Side-chain edits in a minibinder against mitochondrial Cx9C motif-containing protein 4

The target, Cx9C motif-containing protein 4 from Agaricomycetes, had the sequence: MPSKPACQAEACDLQSCLNKHAYQPEKCDTVLRQLYECCDKFHTETSGSGESSACPQHSVVQRWLRNHPKGGA

The starting design, a 90-residue helical minibinder, had the sequence: SRAEVDRIAEELLSQIAAISGRIASKTRSAYERFKKTGNINEAARSVKRLMREASEEQERKGKLTPKIQEKIDMLEVQFLLVLRQMHQLL

Predicted complex (target, then binder):
């Protein structure tokens, strides 16, 4: 089976959004959340020992998600 | 293009320098080394370490606020994306 890069598609989406908005990340919350949700799952599944160049440190990801909870259903 | 990615990198380095000139200098060195080696995993590791170091420096100086931490956090992800863009062009 071909390997799938951890969170590269989500990172590409965020890259496109940042390039579109002059690197103003506050305009990219939706795609940023998508990347961070992917990275949180990756860090959790690898028990913090995995590395992906697309993912910030787990603490960075967790802090953002904690401070930006999704609304309810 | 490489020149466009370098321009973005310089903007991010300028923002890092506003927080810590020492960290900005080390981050620039890591970026230049990465451009020569193509070793994105090493470069990503360095960026993550340096941004953590920037937070620790600000905390020791009594200057770490939630807004500054948020800025450092965002600079980490933005610079990782710069690395990925440049890597595709090397």
């Amino acid at each position: 089976m071909p390997s799938k890069p951890a969170c590269q598609a989500e990172a590409c989406d965020l890259q496109s959004c940042l390039n579109k908005h002059a690197y103003q990340p506050e305009k990219c919350d939706t795609v940023l959340r998508q990347l961070y949700e992917c990275c949180d799952k990756f860090h959790t599944e690898t028990s913090g020992s995995g590395e992906s160049s697309a993912c910030p440190q787990h603490s960075v990801v967790q802090r953002w998600l904690r401070n930006h909870p999704k609304g309810g259903a | 293009s490489r020149a466009e990615v370098d321009r973005i990198a310089e903007e991010l380095l300028s923002q890092i320098a506003a927080i810590s000139g020492r960290i900005a200098s080390k981050t620039r060195s890591a970026y230049e080394r990465f451009k020569k080696t193509g070793n994105i995993n090493e470069a990503a590791r360095s960026v993550k370490r340096l941004m953590r170091e920037a937070s620790e420096e600000q905390e020791r100086k009594g200057k770490l606020t939630p807004k500054i931490q948020e800025k450092i956090d965002m600079l980490e992800v933005q610079f990782l994306l710069v690395l990925r863009q440049m890597h595709q062009l090397l």

The site combined a helical surface of the target, including Ala11, Leu14, Leu18, Pro25, Tyr36, Val60 and Arg63, with loop residues Tyr23 and Glu51 to Gln57. The binder's third helix lay along the Glu51 to Gln57 loop, its fourth spanned that loop and the helical surface, and its first reached Tyr23. All structures and binding changes described here were computational predictions, not experimental observations. Each trial edited the incumbent, the best design up to that point, and was compared with it.

Trial 1 made I8R+R84Q in the starting design, whose Ile8 rested against target Tyr23 and Arg84 against target Gln8. Predicted binding was stronger, and both edits were carried forward. Arg8 still met Tyr23, while Gln84 lay against target Ala54. The binder's Gln78 lost most of its contact with Tyr23, and its Gln85 lost a hydrogen bond to the same residue. These shifts offered no clear explanation, and neither edit could be credited alone.

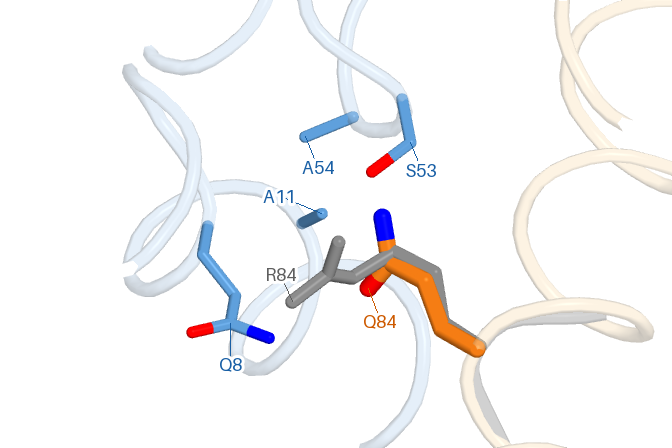
R84Q beside target Gln8, Ala11, Ser53 and Ala54, with the old side chain in gray, the new one in orange and target residues in blue. In every panel, a dashed line is a polar contact in that particular model; a bond that most other predictions lack is treated as absent in the text.

Trial 2 applied V77N to a valine in the fourth helix that contacted target Pro56. The edit made no appreciable difference to modelled complex formation and was not kept. Asn77 retained Pro56 and hydrogen-bonded to target Tyr36. The new bond may only have repaid the cost of taking an amide out of water.

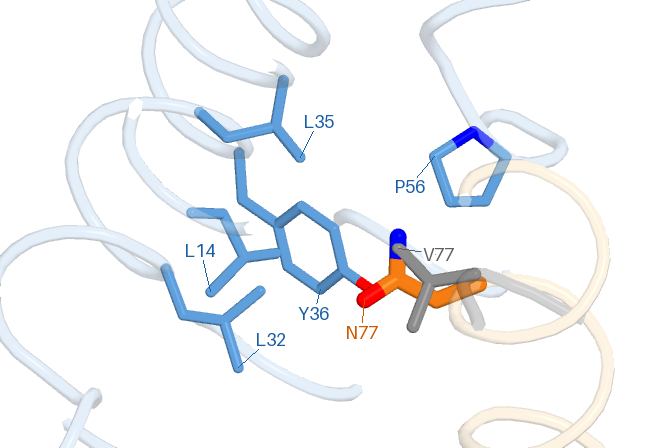
V77N among target Leu14, Leu32, Leu35, Tyr36 and Pro56.

Trial 3 introduced K63R at a binder loop lysine with no consistent target contact. Following this edit, the target was predicted to be bound about as well as by the incumbent, which stayed. Arg63 of the binder also remained clear of the target, so a conservative exchange here probably had little to act on. Elsewhere, Gln84 lost contact with target Ala54.

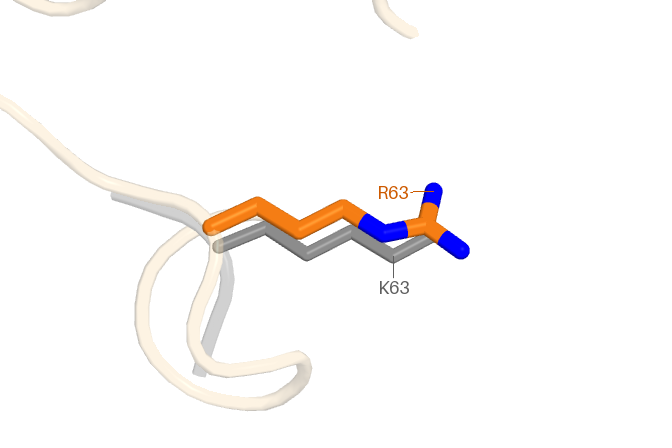
K63R, with no target residue near enough to be drawn.

Trial 4 combined R45M+L81F. Arg45, in the third helix, formed a salt bridge with target Glu51, and Leu81, in the fourth, sat against target Ala11, Leu14 and Gln15. The variant was expected to bind far less tightly and was discarded. Met45 only grazed Glu51, while Phe81 exchanged Gln15 for target Leu18 and Leu35. The lost charge pair, an oversized ring or both could have been responsible.

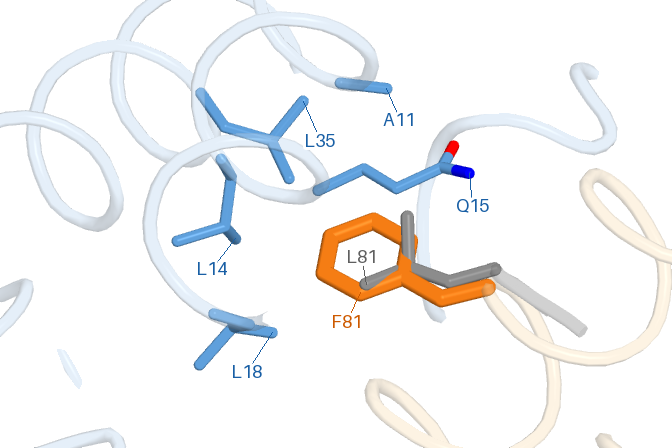
L81F among target Ala11, Leu14, Gln15, Leu18 and Leu35.

Trial 5 made M74F+L80E in the fourth helix, where Met74 touched target Pro25 and Leu80 covered target Pro56. Against the incumbent, computed binding was weaker, and the pair was dropped. Phe74 added target Leu18, but Glu80 only brushed Ser53, Cys55 and Pro56, and the binder's Lys48 lost its hydrogen bond to the target Ser52 backbone. A carboxylate was plausibly a poor partner for the nonpolar proline ring, although the phenylalanine may have contributed.

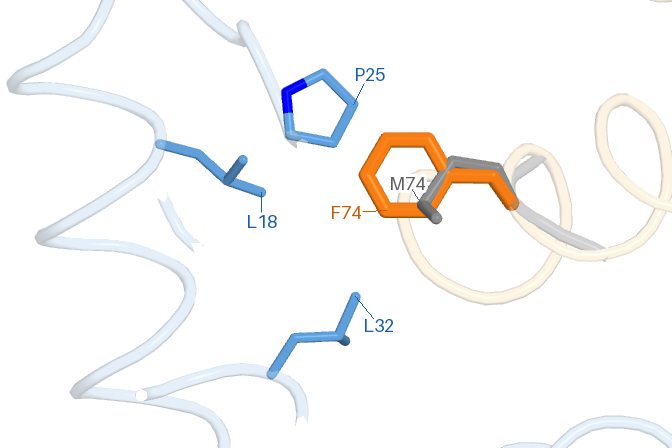
M74F beside target Leu18, Pro25 and Leu32.

Trial 6 reversed a charge with D73K. Asp73, in the fourth helix, lay against target Val60 and formed a salt bridge with target Arg63. The predicted consequence was a large loss in complex formation, and the edit was rejected. The variant could not be placed reliably on the target, so its contacts were unknown. Lysine presumably replaced attraction to Arg63 with repulsion.

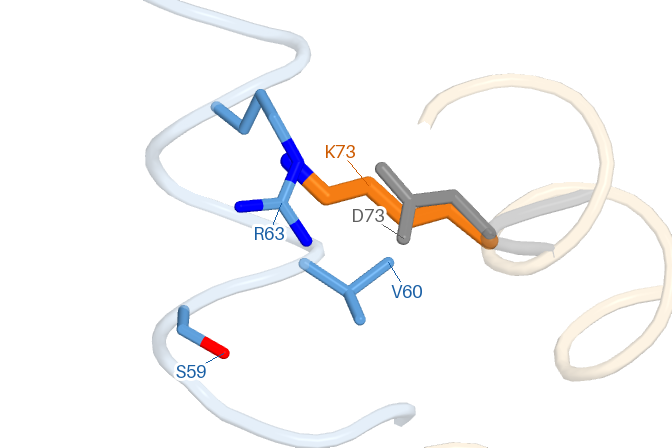
D73K, laid onto the earlier design's pose, near target Ser59, Val60 and Arg63.

Trial 7 applied E76P to a fourth-helix glutamate that contacted target Pro56 and Gln57 and hydrogen-bonded to Gln57, including its backbone. After the edit, the target was modelled as bound about equally well, and the incumbent stood. Pro76 scarcely reached Pro56. The binder also lost the Lys48 backbone bond to Gln57 and the Gln84 contact with Ala54, while Met74 gained target Leu32 and Leu80 gained target Cys55. Those gains may have compensated, but the tolerance was surprising, since proline usually disrupts helices.

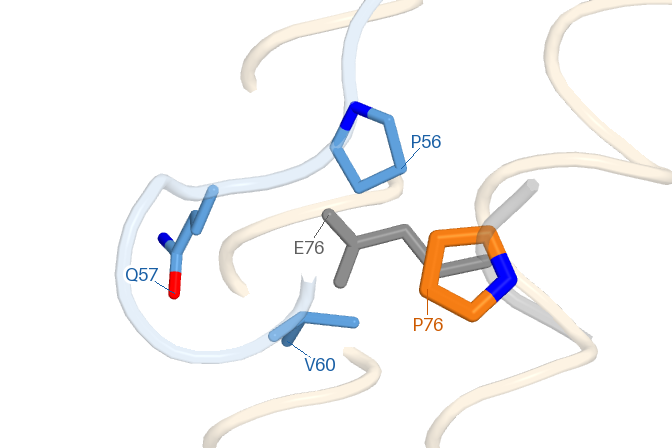
E76P beside target Pro56, Gln57 and Val60.

Trial 8 enlarged the valine next to target Pro56 with V77L. The variant was expected to bind as well as the incumbent and was not adopted. Leu77 reached target Leu14 and Tyr36 as well as Pro56. With the asparagine result, this suggested a position that accepted modest polar or nonpolar side chains without rewarding their extra contacts.

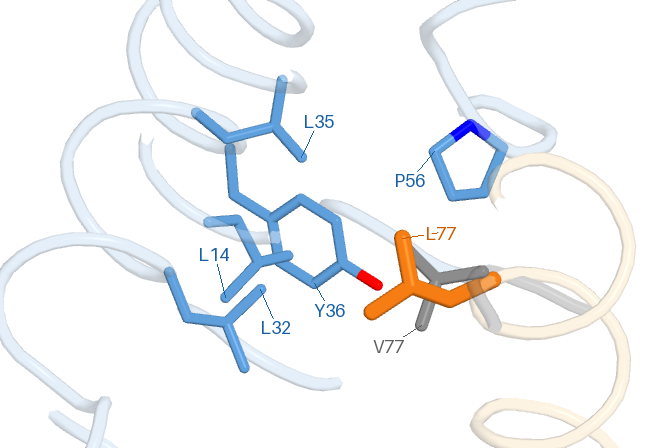
V77L among target Leu14, Leu32, Leu35, Tyr36 and Pro56.

Trial 9 paired L80S+Q84F, replacing the binder residues that met target Pro56 and Ala54, respectively. Predicted binding was far weaker than the incumbent's, and neither edit was kept. Ser80 left Pro56 and only skimmed target Ser53, while Phe84 lay against target Gln8 and Cys12. Uncovering the proline was a likely cost, though the ring at position 84 could not be excluded.

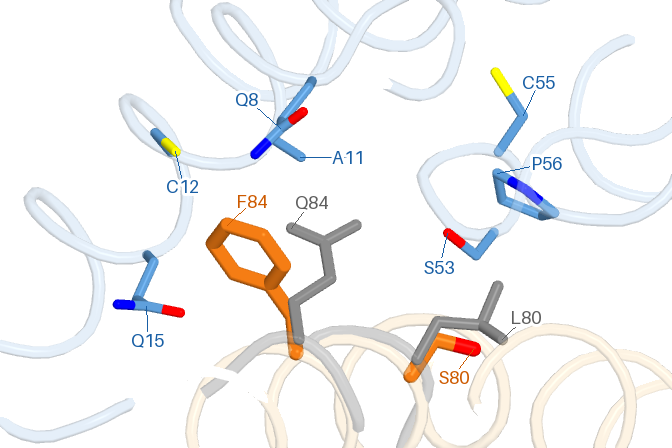
L80S+Q84F near target Gln8, Ala11, Cys12, Gln15, Ser53, Cys55 and Pro56.

Trial 10 made R52K+L80Y. Arg52, in the third helix, hydrogen-bonded to target Gln57, and Leu80 rested on target Pro56. Modelled complex formation suffered a large loss, and the variant was discarded. Lys52 hardly reached Gln57. Tyr80 spread over target Ser53, Cys55 and Pro56, while the binder's Lys48 lost its backbone partners at Ser52 and Cys55 and its contact with Pro56. The ring may have crowded Lys48 off the loop, adding to any cost of the shorter residue at position 52.

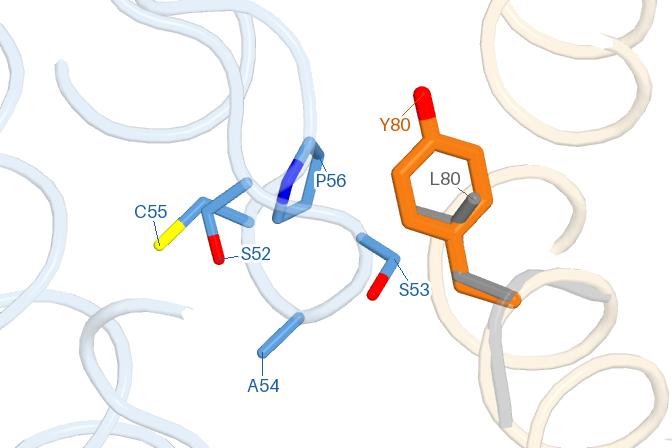
L80Y beside target Ser52, Ser53, Ala54, Cys55 and Pro56.

Trial 11 introduced M74N+E76D, shortening the binder side chains that met target Pro25 and target Pro56 and Gln57, respectively. Following these edits, the target was predicted to be bound less well, so the incumbent remained. Asn74 made only marginal contact with Pro25. Asp76 kept Pro56 and a hydrogen bond to Gln57, but not the bond to its backbone. Because position 76 had tolerated proline, lost nonpolar contact at position 74 seemed the likelier cause, although it was not isolated.

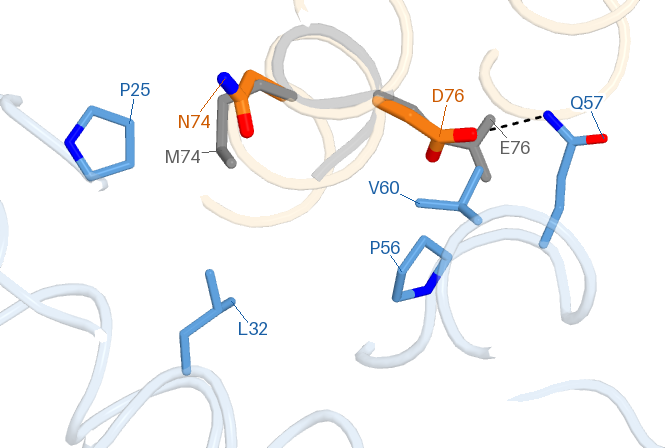
M74N+E76D near target Pro25, Leu32, Pro56, Gln57 and Val60.

Trial 12 combined R8S+E70R. Arg8, in the first helix, leaned on target Tyr23, whereas Glu70, in the fourth, had no persistent target partner. The variant was expected to bind about as tightly as the incumbent and was set aside. Neither new residue held a target contact, suggesting that the Tyr23 contact at position 8 contributed little.

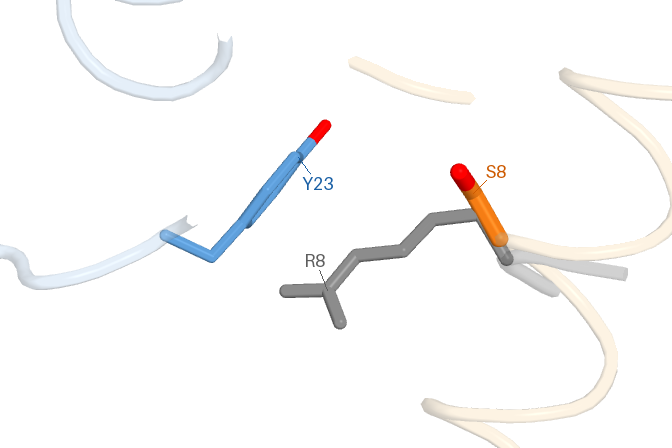
R8S beside target Tyr23.

Trial 13 applied D73L to the aspartate that touched target Val60 and paired with target Arg63. Computed binding was far weaker, and the edit was rejected. Leu73 contacted target Tyr36, Val60 and Trp64, and Met74 gained target Leu32. However, the salt bridge disappeared, along with hydrogen bonds from the binder's Lys48 and Glu76 to target Gln57. Since a neutral replacement also fared badly, the acid itself appeared to matter, beyond simply avoiding repulsion.

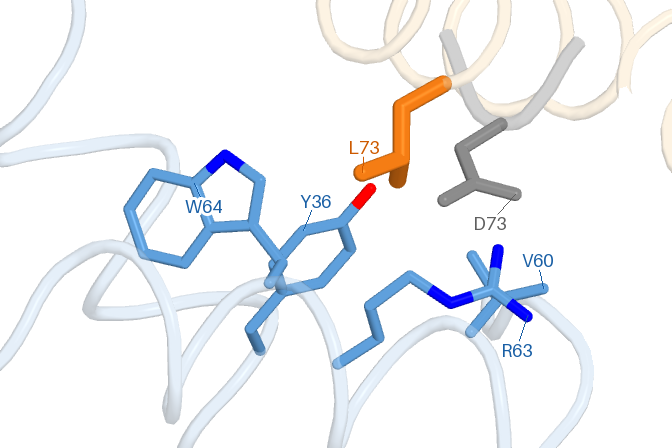
D73L among target Tyr36, Val60, Arg63 and Trp64.

Trial 14 made D73Y+L81I, changing the binder's salt-bridge partner for target Arg63 and the leucine against target Ala11, Leu14 and Gln15. The predicted result for complex formation was a large loss, and both edits were dropped. Tyr73 touched Val60 and Arg63 without a charge pair, and Ile81 lost Ala11. The binder's Gln69 and Glu76 lost their packing against target Arg63 and Gln57, respectively, while Met74 gained Leu32. Removal of the aspartate could have sufficed, leaving the isoleucine's effect unresolved.

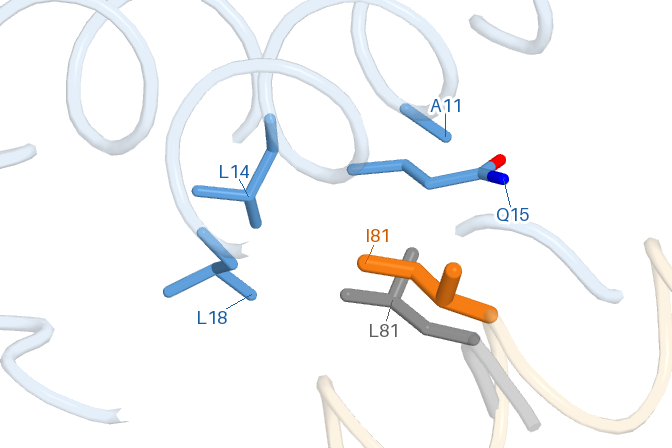
L81I beside target Ala11, Leu14, Gln15 and Leu18.

Trial 15 introduced Q78L at a fourth-helix glutamine that only grazed target Tyr23. After this edit, the target was predicted to be bound better, and the variant became the incumbent. Leu78 made light contact with target Leu18 and Pro25. Such contacts explained little by themselves, but leucine may have suited these nonpolar neighbors better than an amide, and it generally favors helices.

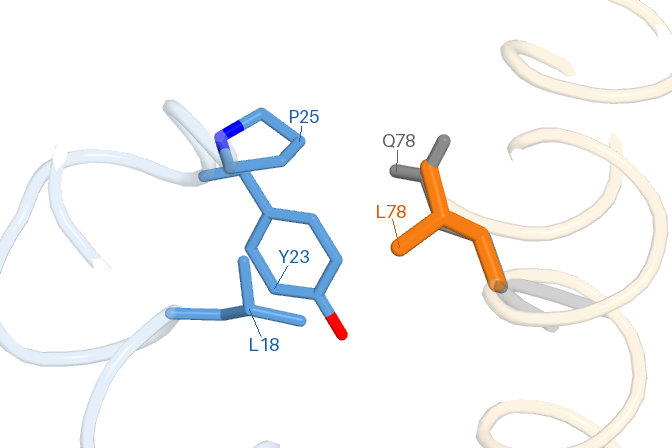
Q78L beside target Leu18, Tyr23 and Pro25.

Trial 16 paired R8T+G21P. Arg8 contacted target Tyr23, and Gly21, in the second helix, had no stable target contact. The variant was expected to bind as well as the incumbent and was not retained. Thr8 still met Tyr23, Pro21 stayed off the target, and Leu78 settled against target Leu18. Position 8 again seemed to accept a small polar residue.

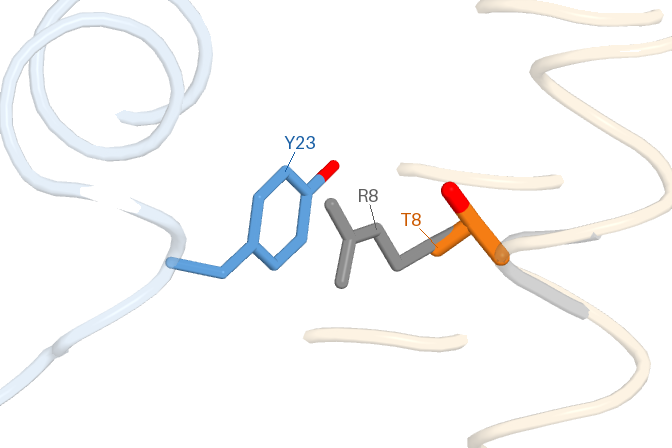
R8T beside target Tyr23.

Trial 17 applied N41L to a third-helix asparagine that just reached target Ser53. Predicted binding was equivalent to that of the incumbent, which was kept. Leu41 only brushed target Glu51 and Ser53, a polar edge that probably offered little nonpolar surface to bury.

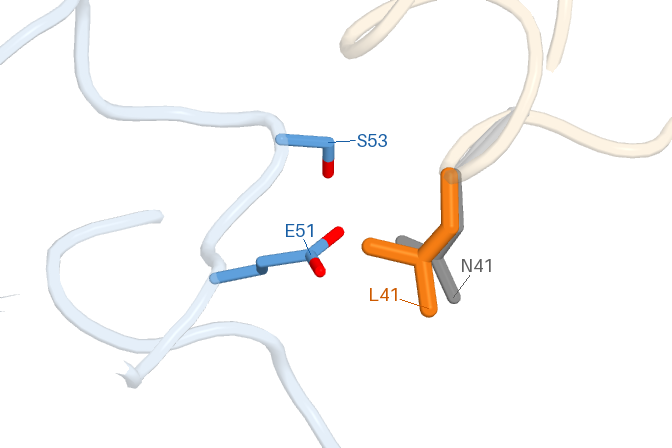
N41L beside target Glu51 and Ser53.

Trial 18 made R8F at the arginine adjoining target Tyr23. Modelled complex formation declined, and the edit was discarded. Phe8 also lay against Tyr23, so the contacts did not explain the loss. Given the serine and threonine results, a poorly accommodated ring seemed more likely than a need for positive charge.

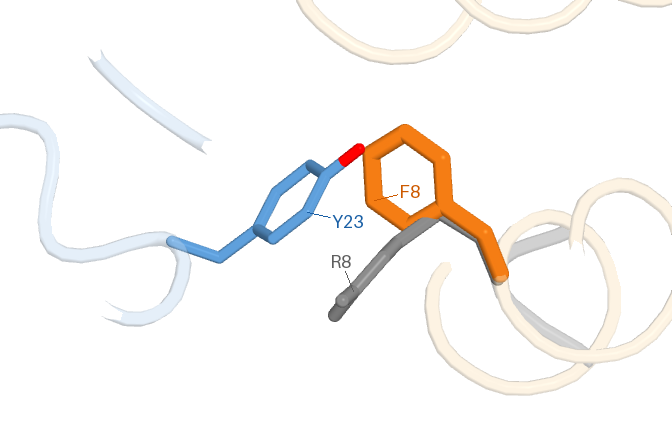
R8F beside target Tyr23.

Trial 19 introduced K48L in the third helix. Lys48 hydrogen-bonded to the backbone of target Ser52 and Cys55, lay against Pro56 and Gln57, and bonded to Gln57 through its own backbone. Following the edit, the target was predicted to be bound about as well, and the incumbent stayed. Leu48 gave up the Ser52 and Cys55 bonds but kept the rest, and Leu80 gained target Cys55. Nonpolar packing may have offset the lost bonds.

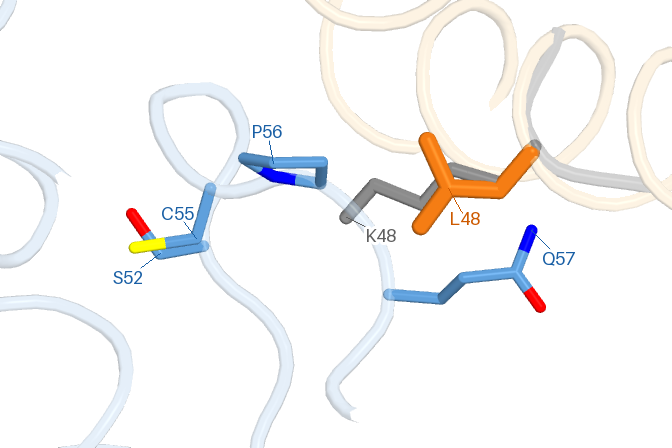
K48L beside target Ser52, Cys55, Pro56 and Gln57.

The best design overall came from trial 15 and carried I8R+R84Q+Q78L. It was predicted to bind far better than the starting design, with a confidently modelled interface, and had the sequence: SRAEVDRRAEELLSQIAAISGRIASKTRSAYERFKKTGNINEAARSVKRLMREASEEQERKGKLTPKIQEKIDMLEVLFLLVLQQMHQLL

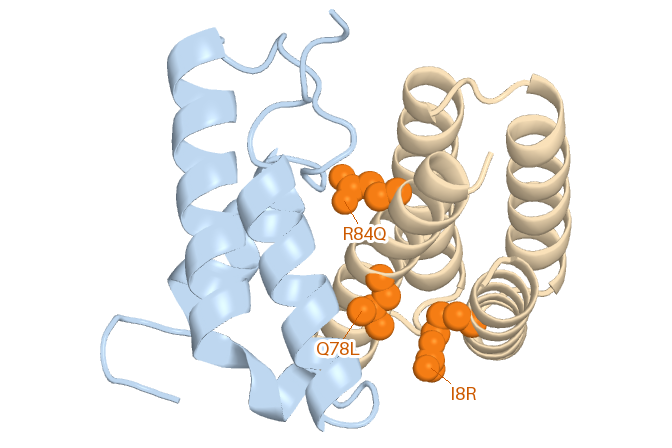
The whole final complex, with the target in pale blue, the binder in pale orange and side chains differing from the start as orange spheres.

The predictions favored a binder whose fourth helix combined an acidic anchor with moderately sized nonpolar side chains. The clearest preference was for Asp73 opposite target Arg63, where basic and nonpolar replacements each caused large predicted losses. Leu78 near target Leu18 and Pro25 gave the only predicted gain attributable to a single edit. Leu80 on target Pro56, Leu81 against Ala11 and Leu14, and Met74 on Pro25 also appeared worth keeping. So did binder Arg45 and Arg52, the polar partners of target Glu51 and Gln57. Evidence for these last five positions came only from paired edits, as did the support for Gln84 beside target Ala54.

Binder positions 41, 48, 76 and 77 tolerated the single replacements tried, and position 8 accepted arginine or small polar residues but not phenylalanine. The predictions argued against removing the acid at position 73, placing polar residues at 74 or 80, or adding aromatic bulk at the interface, where every variant with a new aromatic residue fared worse even when it reached more of the target.